# Design review: a minibinder against a Roadblock/LAMTOR2 domain-containing protein

The starting design is a helical minibinder of 86 residues that has no reliably predicted position on its target, a Roadblock/LAMTOR2 domain-containing protein. All structures and binding effects here are inferred by computation, not observed.

Target sequence: MIDSKAIKAIISKFMQDEQTRAVIICDSEGLPIQSSYRGEQIEKTEEIAAYITALISRGKQTVEVLGEGRLNFVRLETDKGEVMIAPQEGLILIVLRNTTEI

Starting design: DDDDKFSFKALRALLRAILRVIPQEVFPPDFEDDLEELKEEAEEYAKNGKDEDGDDKEEAKEVLKLLDELLKAVKAMKERQKKKKQ

Computed backbone of the complex, before any changes:
């Protein structure tokens, strides 16, 4: 095992990007591991992780039915920006970003 | 601090996930400094760390390769950003 201080710094650094609203890391069952949500917003982590995990589970099933191999990345483009989801080896990285104007 | 430690397998998964996100330009300036610090830590562990399982050295080598790949990707994206501004 290695010291996670540098890893936490990397995760925290994602939040210093002006367009990044939130970063969540969870397992494939939706159990949160790390989250940028704090204080009153802590409950958002569990809600987002649960919905995203369900989406990814269905996405993996879809990719399997299509014979397209392995689901590696999902990007949802929204009115507020984008949601980027990278499921890797039982870990899911979720990044919410604002729309870049201009 | 032990409550936040990652296994080498979890770190590998996280780095692979970050690599999928990088082409979307979602990381801040100076991200390389954090990656270099993590690389130094992993190198120290690979040389001087406790190798109780034998798997840790091989997984540490995989982590180092992923960190090198990630550093290259960050530098390449920064070069693309500079060209767009010109």
């Amino acid at each position: 095992m290695i010291d996670s201080k540098a890893i936490k710094a990397i995760i925290s650094k994602f939040m210093q990007d002006e367009q990044t609203r939130a970063v969540i890391i969870c397992d494939s069952e939706g159990l949160p591991i790390q989250s940028s949500y704090r204080g009153e917003q802590i409950e958002k982590t569990e809600e987002i992780a649960a919905y995203i995990t369900a989406l990814i589970s269905r996405g993996k099933q879809t990719v399997e039915v299509l014979g397209e191999g392995r689901l590696n990345f999902v990007r949802l483009e929204t009115d507020k920006g984008e949601v980027m989801i990278a499921p890797q080896e039982g870990l899911i990285l979720i990044v919410l970003r604002n729309t870049t104007e201009i | 601090d032990d409550d936040d430690k990652f296994s080498f397998k979890a770190l590998r998964a996280l780095l692979r996930a970050i690599l999928r996100v990088i082409p979307q330009e979602v990381f801040p300036p100076d991200f390389e400094d954090d990656l270099e610090e993590l690389k130094e830590e992993a190198e120290e562990y690979a040389k001087n760390g406790k190798d109780e399982d034998g798997d840790d050295k091989e997984e540490a080598k995989e982590v180092l390769k992923l960190l090198d790949e990630l550093l290259k990707a960050v530098k390449a994206m920064k070069e693309r950003q500079k060209k767009k501004k010109q």

Each mutant is made from the current lead, initially the starting design, and compared with it. Residues belong to the binder unless assigned to the target.

## p.Phe6Ala, p.Arg12Lys and p.Leu14Ile

This mutant removes the ring of Phe6 in helix 1 and makes conservative exchanges at Arg12 and Leu14 in helix 2. None has a defined target partner. Our calculations indicate that the mutations disfavor complex formation, so they are dropped. The binder remains unplaced, leaving no contacts to explain the decline.

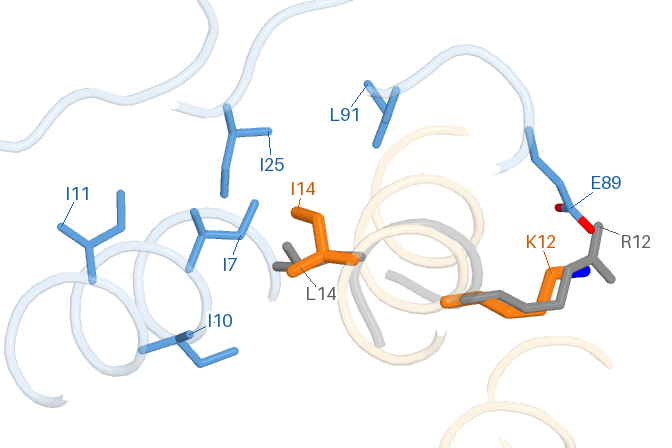
p.Leu14Ile and p.Arg12Lys, with old side chains in gray, new ones in orange, and target residues including Ile7, Ile25, Glu89 and Leu91 in blue. Each close-up shows one of several predicted models, with close polar atoms joined by dashes; the text goes by what most predictions agree on, which may be fewer bonds.

## p.Phe8Leu and p.Leu38Ala

Phe8 in helix 2 and Leu38 in helix 3, both without assignable contacts, become smaller. The pair is expected to leave the complex about as stable as before and is not kept. No dependable pose emerges, so the result says little about whether either side chain matters in a bound state.

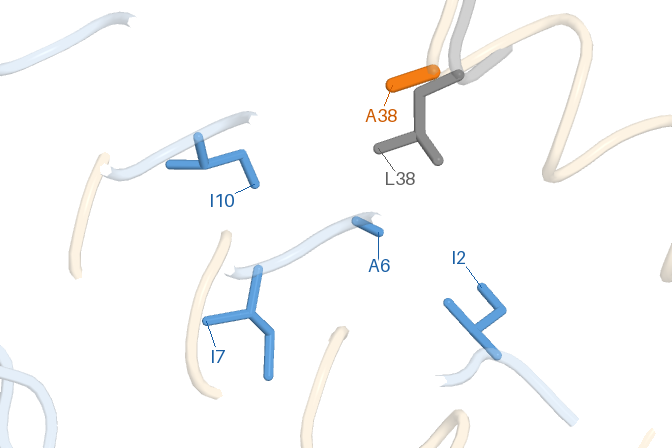
p.Leu38Ala with target Ile2, Ala6, Ile7 and Ile10.

## p.Leu14Trp, p.Ala17Gln and p.Glu41His

Helix 2 receives a bulky indole at position 14 and a polar amide at 17, while helix 3 loses an acid. The old residues have no established partners. Given these mutations, the mutant is expected to fall short of the current lead in binding. Added bulk on helix 2 could be responsible, but there is no settled pose to check this against.

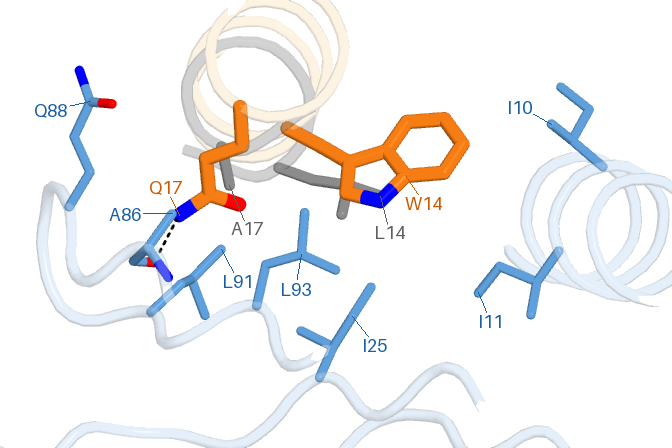
p.Ala17Gln and p.Leu14Trp with target Ile10, Ile25, Ala86, Gln88, Leu91 and Leu93.

## p.Phe6Tyr, p.Ala13Leu and p.Gln24Leu

Phe6 gains a hydroxyl, and leucine replaces both Ala13 in helix 2 and Gln24 in the following loop, all sites with undetermined contacts. By prediction, this likely makes the binder neither tighter nor looser than the current lead, which stays. The extra nonpolar surface does not define a binding orientation.

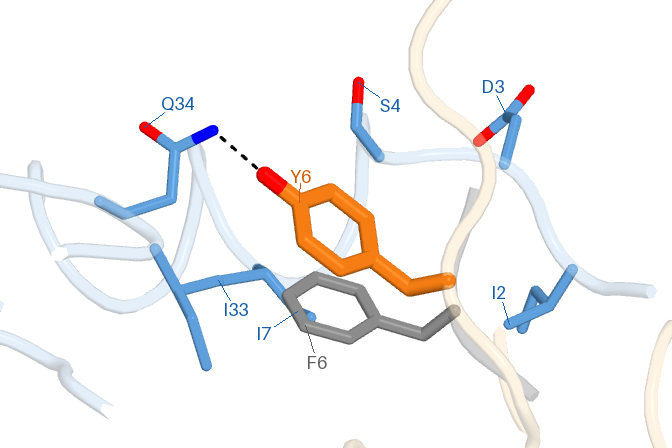
p.Phe6Tyr with target Ile2, Asp3, Ser4, Ile7, Ile33 and Gln34.

## p.Ile18Val, p.Arg20Leu and p.Tyr45Trp

In helix 2, Ile18 shrinks and Arg20 loses its charge, while Tyr45 in helix 3 takes a larger ring. Their original partners are unknown. In the presence of these mutations, modelled binding appears essentially unaffected. Placement is still uncertain, and none is retained.

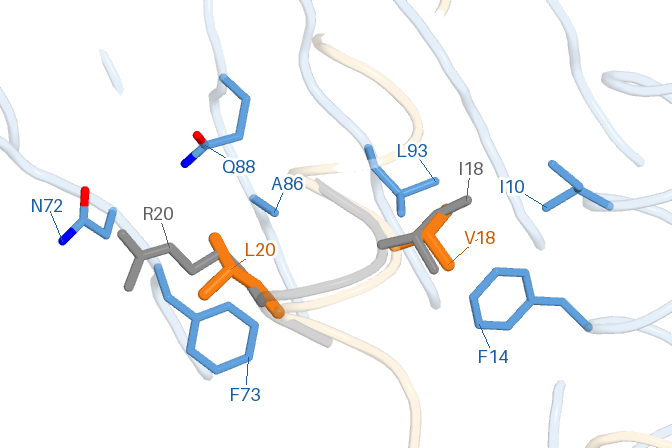
p.Arg20Leu and p.Ile18Val with target Ile10, Phe14, Asn72, Phe73 and Gln88.

## p.Leu14His and p.Phe27Leu

A polar imidazole replaces Leu14, and loop residue Phe27 becomes aliphatic. Neither has defined contacts beforehand. Our calculations indicate that the pair works against complex formation, and it is discarded. Lost hydrophobic surface is a plausible cause, although no reliable pose supports that reading.

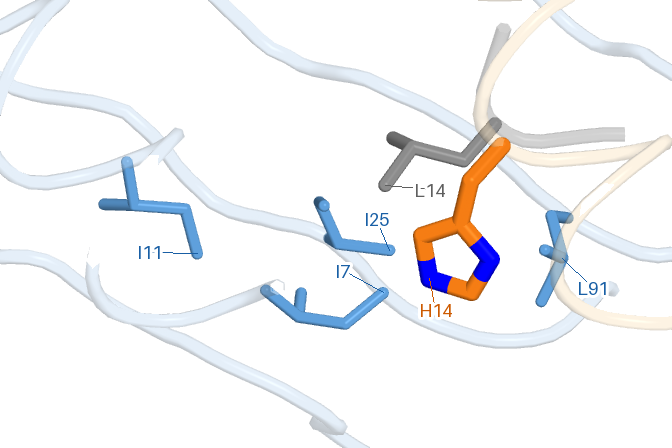
p.Leu14His with target Ile7, Ile11, Ile25 and Leu91.

## p.Ala13Ile and p.Val21Ile

Ala13 and Val21, helix 2 residues with no assigned partners, both grow to isoleucine. This is expected to leave the strength of the complex about the same, so the current lead stands. Again, added hydrophobic bulk fails to settle the binder on a site.

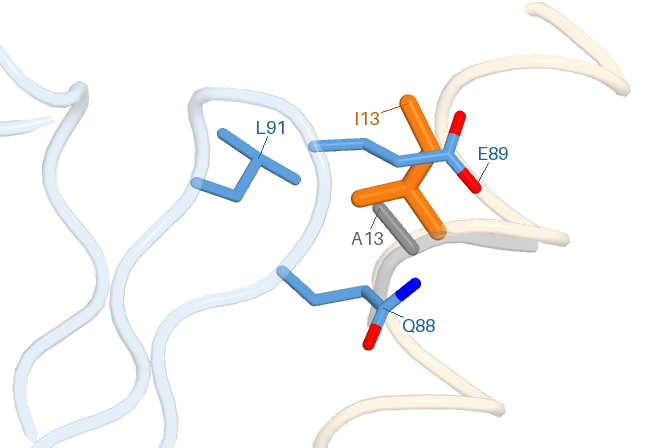
p.Ala13Ile with target Gln88, Glu89 and Leu91.

## p.Ala13His, p.Phe27Ile and p.Glu41His

Histidine replaces Ala13 and Glu41, and isoleucine replaces Phe27, none of which has known contacts. The mutant is expected to roughly equal the current lead in binding and is set aside, still without a clear pose. Since p.Glu41His is tolerated here, its earlier companions p.Leu14Trp and p.Ala17Gln look the likelier cause of that mutant's decline.

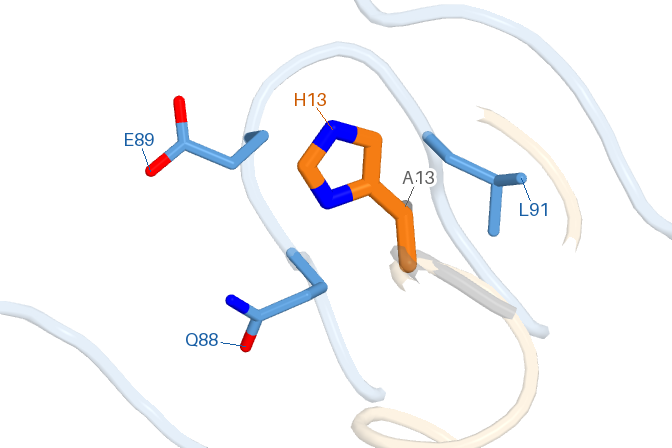
p.Ala13His with target Gln88, Glu89 and Leu91.

## p.Asp4Glu, p.Leu14Ile and p.Leu38Tyr

Asp4 in helix 1 lengthens, Leu14 changes its branching and Leu38 becomes aromatic. Their prior contacts are undefined. The binder is predicted to be neither tighter nor looser than the current lead, and the mutations are not carried forward.

This mutant does adopt a definite pose. Ile14 rests against target Ile7, Ile25 and Leu91, Tyr38 meets target Ile10, and Glu4 grazes target Ser4. The model thus points to a hydrophobic patch that helix 2 can occupy, even without a gain in predicted binding.

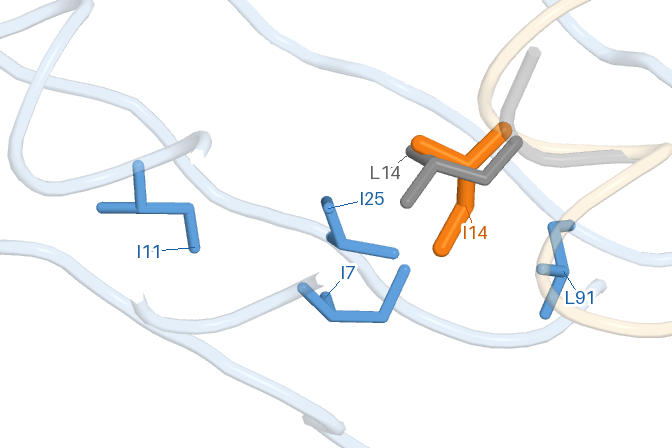
p.Leu14Ile with target Ile7, Ile11, Ile25 and Leu91.

## p.Ala10Lys and p.Asp34Leu

Ala10 in helix 2 becomes a long cation, and Asp34 in helix 3 becomes nonpolar. Neither has a partner that can be identified in the starting design. With these mutations, predicted binding appears enhanced, and the mutant becomes the current lead.

The binder now has a defined position. Leu34 lies against target Ala9, Ile10 and Lys13, while Lys10 only brushes target Leu91. Leucine can cover this helical surface, including the hydrocarbon stem of the target lysine, without the cost of stripping water from a carboxylate. That suggests p.Asp34Leu contributes, but neither mutation is tested alone.

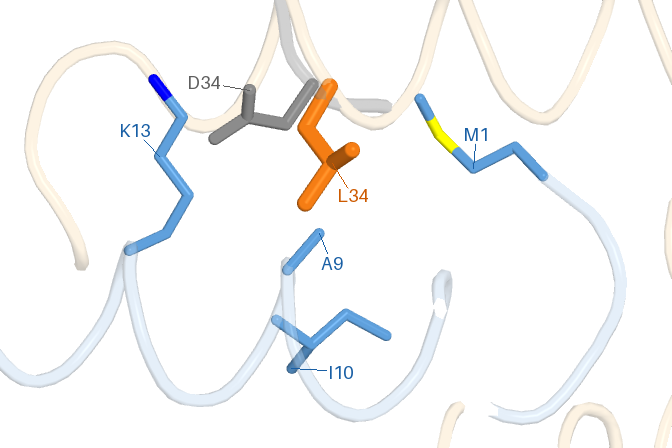
p.Asp34Leu with target Met1, Ala9, Ile10 and Lys13.

## p.Ser7Arg, p.Ala17Tyr and p.Asp30Tyr

Ala17 sits against target Gln88 and Leu93. Of the loop residues, Ser7 has no persistent contact and Asp30 lightly touches target Lys13. Our calculations indicate that enlarging all three strongly disfavors complex formation, so the current lead stays.

The defined pose is lost. Tyrosine may not fit where Ala17 approaches the target's strands, although either loop mutation could also contribute.

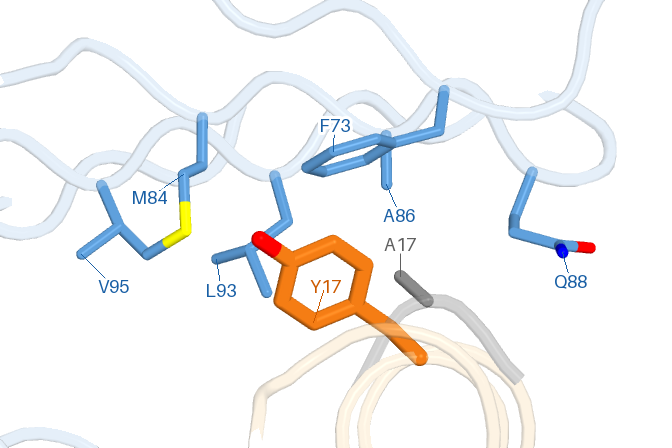
p.Ala17Tyr with target Phe73, Met84, Ala86, Gln88, Leu93 and Val95.

## p.Ala17Pro and p.Phe27Leu

Proline replaces Ala17 beside target Gln88 and Leu93, and leucine replaces Phe27, which just reaches target Asp17. The pair is expected to weaken the complex and is dropped.

Pro17 contacts target Ala86 and Gln88, while Leu27 has no lasting partner. Phe31 gains target Ile10, but Leu14, Arg16 and Pro29 lose their packing with target Leu91, Glu89 and Asp17, respectively. Proline lacks the amide hydrogen used in helical hydrogen bonds, so distortion of helix 2 could account for some of these losses.

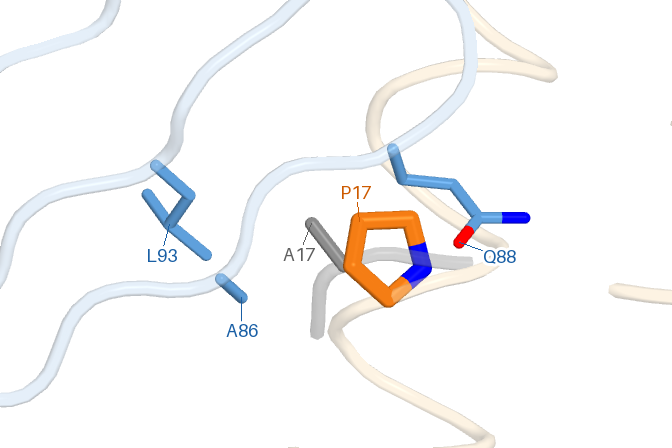
p.Ala17Pro with target Ala86, Gln88 and Leu93.

## p.Ala17Leu and p.Arg20Thr

Ala17, facing target Gln88 and Leu93, grows to leucine. One turn along, Arg20, which leans on target Asn72, shortens to threonine. The mutant is expected to surpass the current lead in binding by a wide margin and takes its place.

The pose shifts. Leu17 spans target Ala86, Gln88, Leu91 and Leu93, and Thr20 meets target Gln88. Leu11 leaves target Ile2 for target Ala6 and a backbone hydrogen bond with target Asp3, while Val26 gains target Phe73. The salt bridge from Arg12 to target Glu89 and the contact of Leu14 with target Leu91 are lost. A shorter residue at 20 may let the helix seat better, and leucine may add useful packing, but this mutant cannot separate the two.

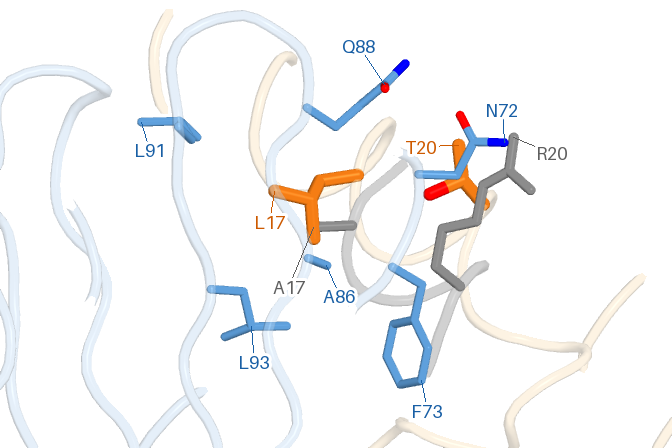
p.Ala17Leu and p.Arg20Thr with target Asn72, Phe73, Ala86, Gln88, Leu91 and Leu93.

## p.Phe6Lys, p.Ala13Ser and p.Leu17Ala

Phe6, which contacts target Ile2, becomes charged, and Ala13, on target Leu91, gains a hydroxyl. Leu17, covering target Ala86, Gln88, Leu91 and Leu93, reverts to alanine. These mutations are predicted to make the binder tighter, and this mutant becomes the current lead.

Ser13 keeps target Leu91 and adds a hydrogen bond to target Glu89. Ala17 retains target Ala86, Gln88 and Leu93, whereas Lys6 has no stable contact. Arg12 recovers its salt bridge with target Glu89, Leu14 regains target Leu91, and Lys10 reaches target Ile33. In exchange, Thr20 loosens from target Gln88, and Val26 leaves target Phe14 and Phe73.

The polar contacts around target Glu89 may outweigh those losses. Leu17 is dispensable in this setting, which hints that Thr20 matters to the preceding gain.

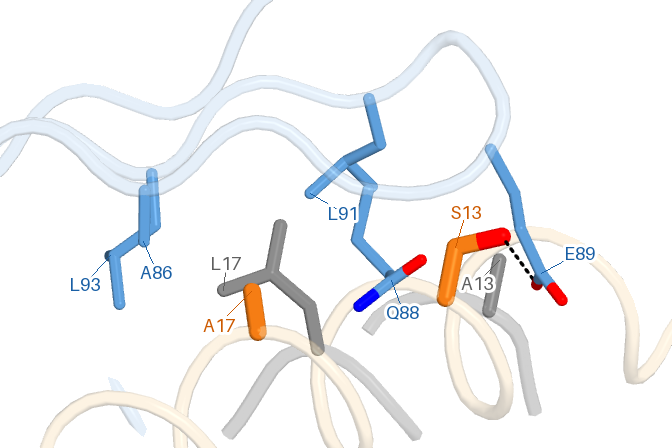
p.Leu17Ala and p.Ala13Ser with target Ala86, Gln88, Glu89, Leu91 and Leu93.

## p.Thr20Ile and p.Val21Ile

Thr20 skims target Asn72, Phe73, Ala86 and Gln88, and Val21 rests on target Phe73 and Met84. With isoleucine at both positions, computed binding appears greatly diminished, and the pair is rejected.

Ile20 presses on target Phe73 and Gln88, and Ile21 on target Phe14, Phe73 and Leu93. Ile18 gains target Ile10 and Phe14, and Leu38 also gains target Ile10, but Lys10 loses target Ile33 and Val26 loses target Val95. These contacts do not readily explain so large a decline. Extra bulk at this end of helix 2 may disturb how the rest of the binder sits.

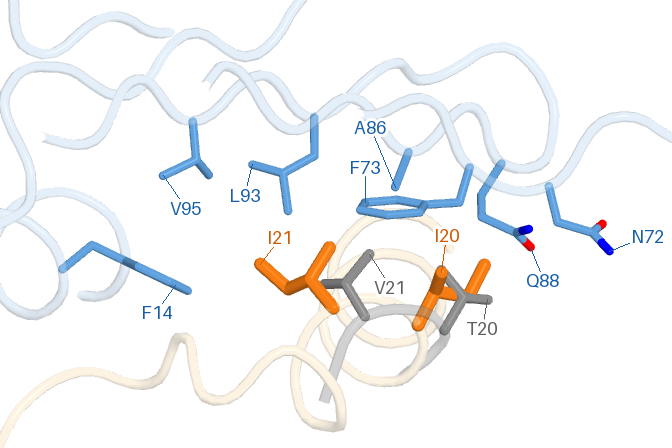
p.Val21Ile and p.Thr20Ile with target Phe14, Asn72, Phe73, Gln88 and Leu93.

## p.Ser13His and p.Leu14Trp

Aromatic rings replace Ser13, the partner of target Glu89 and Leu91, and Leu14, which nestles among target Ile7, Ile10, Ile25, Leu91 and Leu93. Our calculations indicate that this heavily disfavors complex formation, and neither mutation is kept.

The binder can no longer be placed reliably. Tryptophan probably overfills the pocket that leucine occupies, in keeping with the earlier mutant carrying p.Leu14Trp. Loss of the serine hydrogen bond may add to the cost.

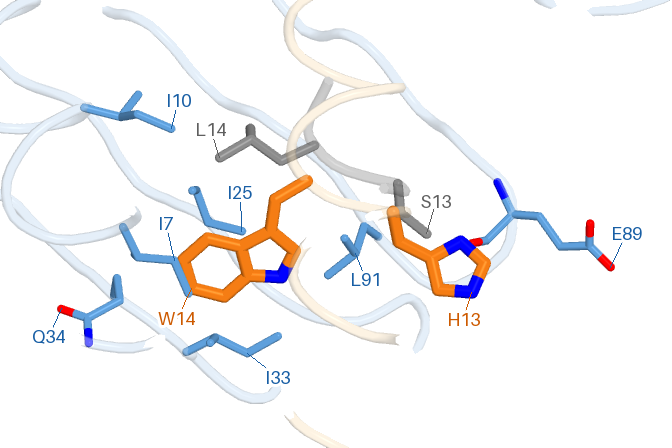
p.Leu14Trp and p.Ser13His with target Ile7, Ile10, Ile25, Glu89 and Leu91.

## p.Leu11His, p.Ala17Met and p.Pro29Trp

Leu11 contacts target Ala6 and makes a backbone hydrogen bond with target Asp3. Ala17 faces target Ala86, Gln88 and Leu93, and loop residue Pro29 lies on target Gln16 and Asp17. Replacing them with histidine, methionine and tryptophan is expected to weaken the complex severely, so the current lead is unchanged.

No trustworthy pose remains. The mutations alter separate parts of the interface, so the cause is unresolved. Since leucine is accommodated at 17, the size of methionine is not an adequate explanation by itself.

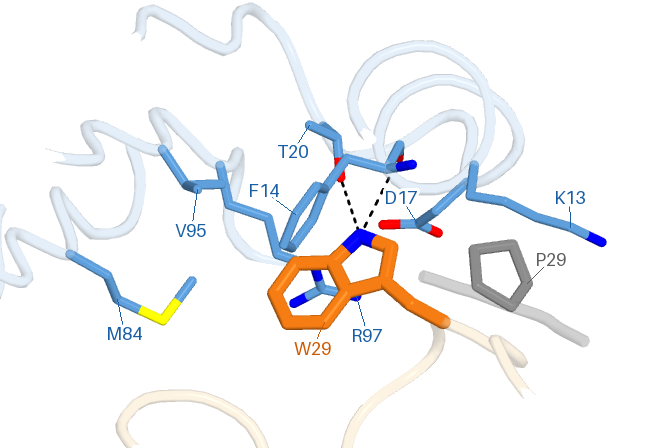
p.Pro29Trp with target Lys13, Phe14, Asp17, Met84, Val95 and Arg97.

## p.Ile18Val, p.Glu40Gly and p.Asp55Glu

Ile18 makes glancing contact with target Ile10, Phe14 and Leu93. Glu40 in helix 3 and Asp55 in helix 4 have no consistent target partners. Given valine, glycine and glutamate at these sites, the mutant is expected to fall far short of the current lead in binding and is discarded.

Val18 meets target Phe14 and Leu38 gains target Ile10, while Gly40 and Glu55 stay off the interface. Lys10 loses its packing with target Ile33 and its backbone hydrogen bond with target Asp3, and Val21 loses target Phe73. Glycine may destabilize helix 3, or the smaller valine may alter how helix 2 is supported.

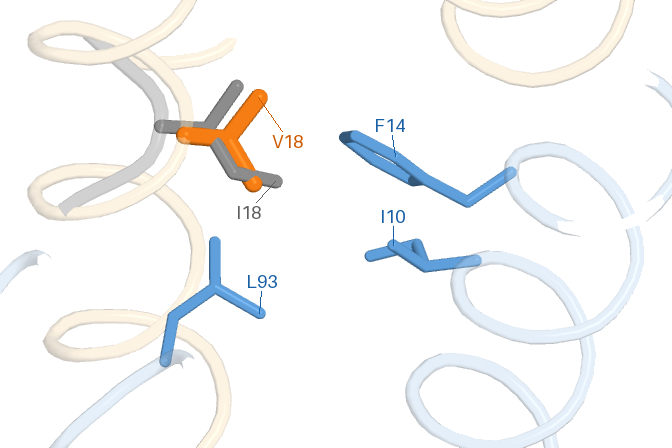
p.Ile18Val with target Ile10, Phe14 and Leu93.

## The final design: p.Phe6Lys, p.Ala10Lys, p.Ala13Ser, p.Arg20Thr and p.Asp34Leu

The best design overall carries these five mutations, with position 17 back at alanine. It is predicted to bind far better than the starting design, and its interface is modelled with confidence.

Final sequence: DDDDKKSFKKLRSLLRAILTVIPQEVFPPDFEDLLEELKEEAEEYAKNGKDEDGDDKEEAKEVLKLLDELLKAVKAMKERQKKKKQ

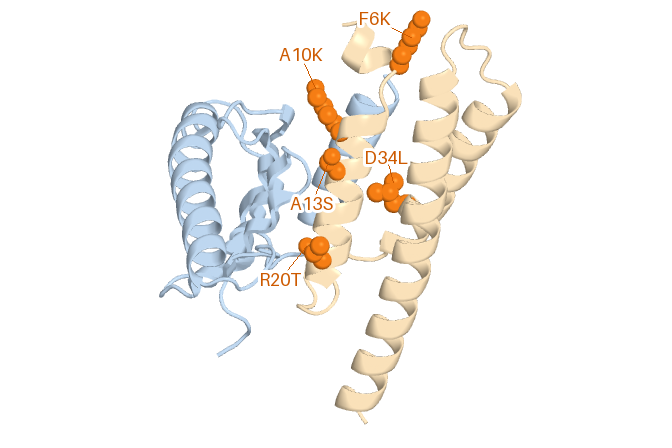
The whole final complex, with the target in pale blue, the binder in pale orange and side chains that differ from the start as orange spheres.

## What this target wants from a binder

The predictions favor a helix laid along the hydrophobic surface formed by the target's N-terminal helix and its strands. At the center, Leu14 fits among target Ile7, Ile10, Ile25, Leu91 and Leu93, a site that seems to suit a medium aliphatic side chain. Position 17, over target Ala86, Gln88 and Leu93, accepts alanine, or leucine alongside Thr20. Compact residues are favored at the helix end, with threonine at 20 and Val21 against target Phe73 and Met84.

Polar contacts border this core. Target Glu89 takes salt bridges from Arg12 and Arg16 and a hydrogen bond from Ser13, which argues for cations and a small hydroxyl there. Target Asp3 forms a hydrogen bond with Ser7 and backbone hydrogen bonds with Lys10 and Leu11.

The loop after helix 2 extends the packing, with Gln24 and Val26 on target Met84, and Pro28 and Pro29 along target Lys13, Phe14, Gln16 and Asp17. On helix 3, the favored design presents nonpolar side chains, with Leu34 on target Ala9, Ile10 and Lys13, and Leu38 on target Ala6.

The predictions discourage tryptophan or histidine at 14, tyrosine or proline at 17, and paired isoleucines at 20 and 21. Glutamine or methionine at 17, histidine at 11, tryptophan at 29 and glycine at 40 also appear only in mutants predicted to bind less well. Because every mutant combines mutations, each of these preferences remains an inference until its mutation is tested alone.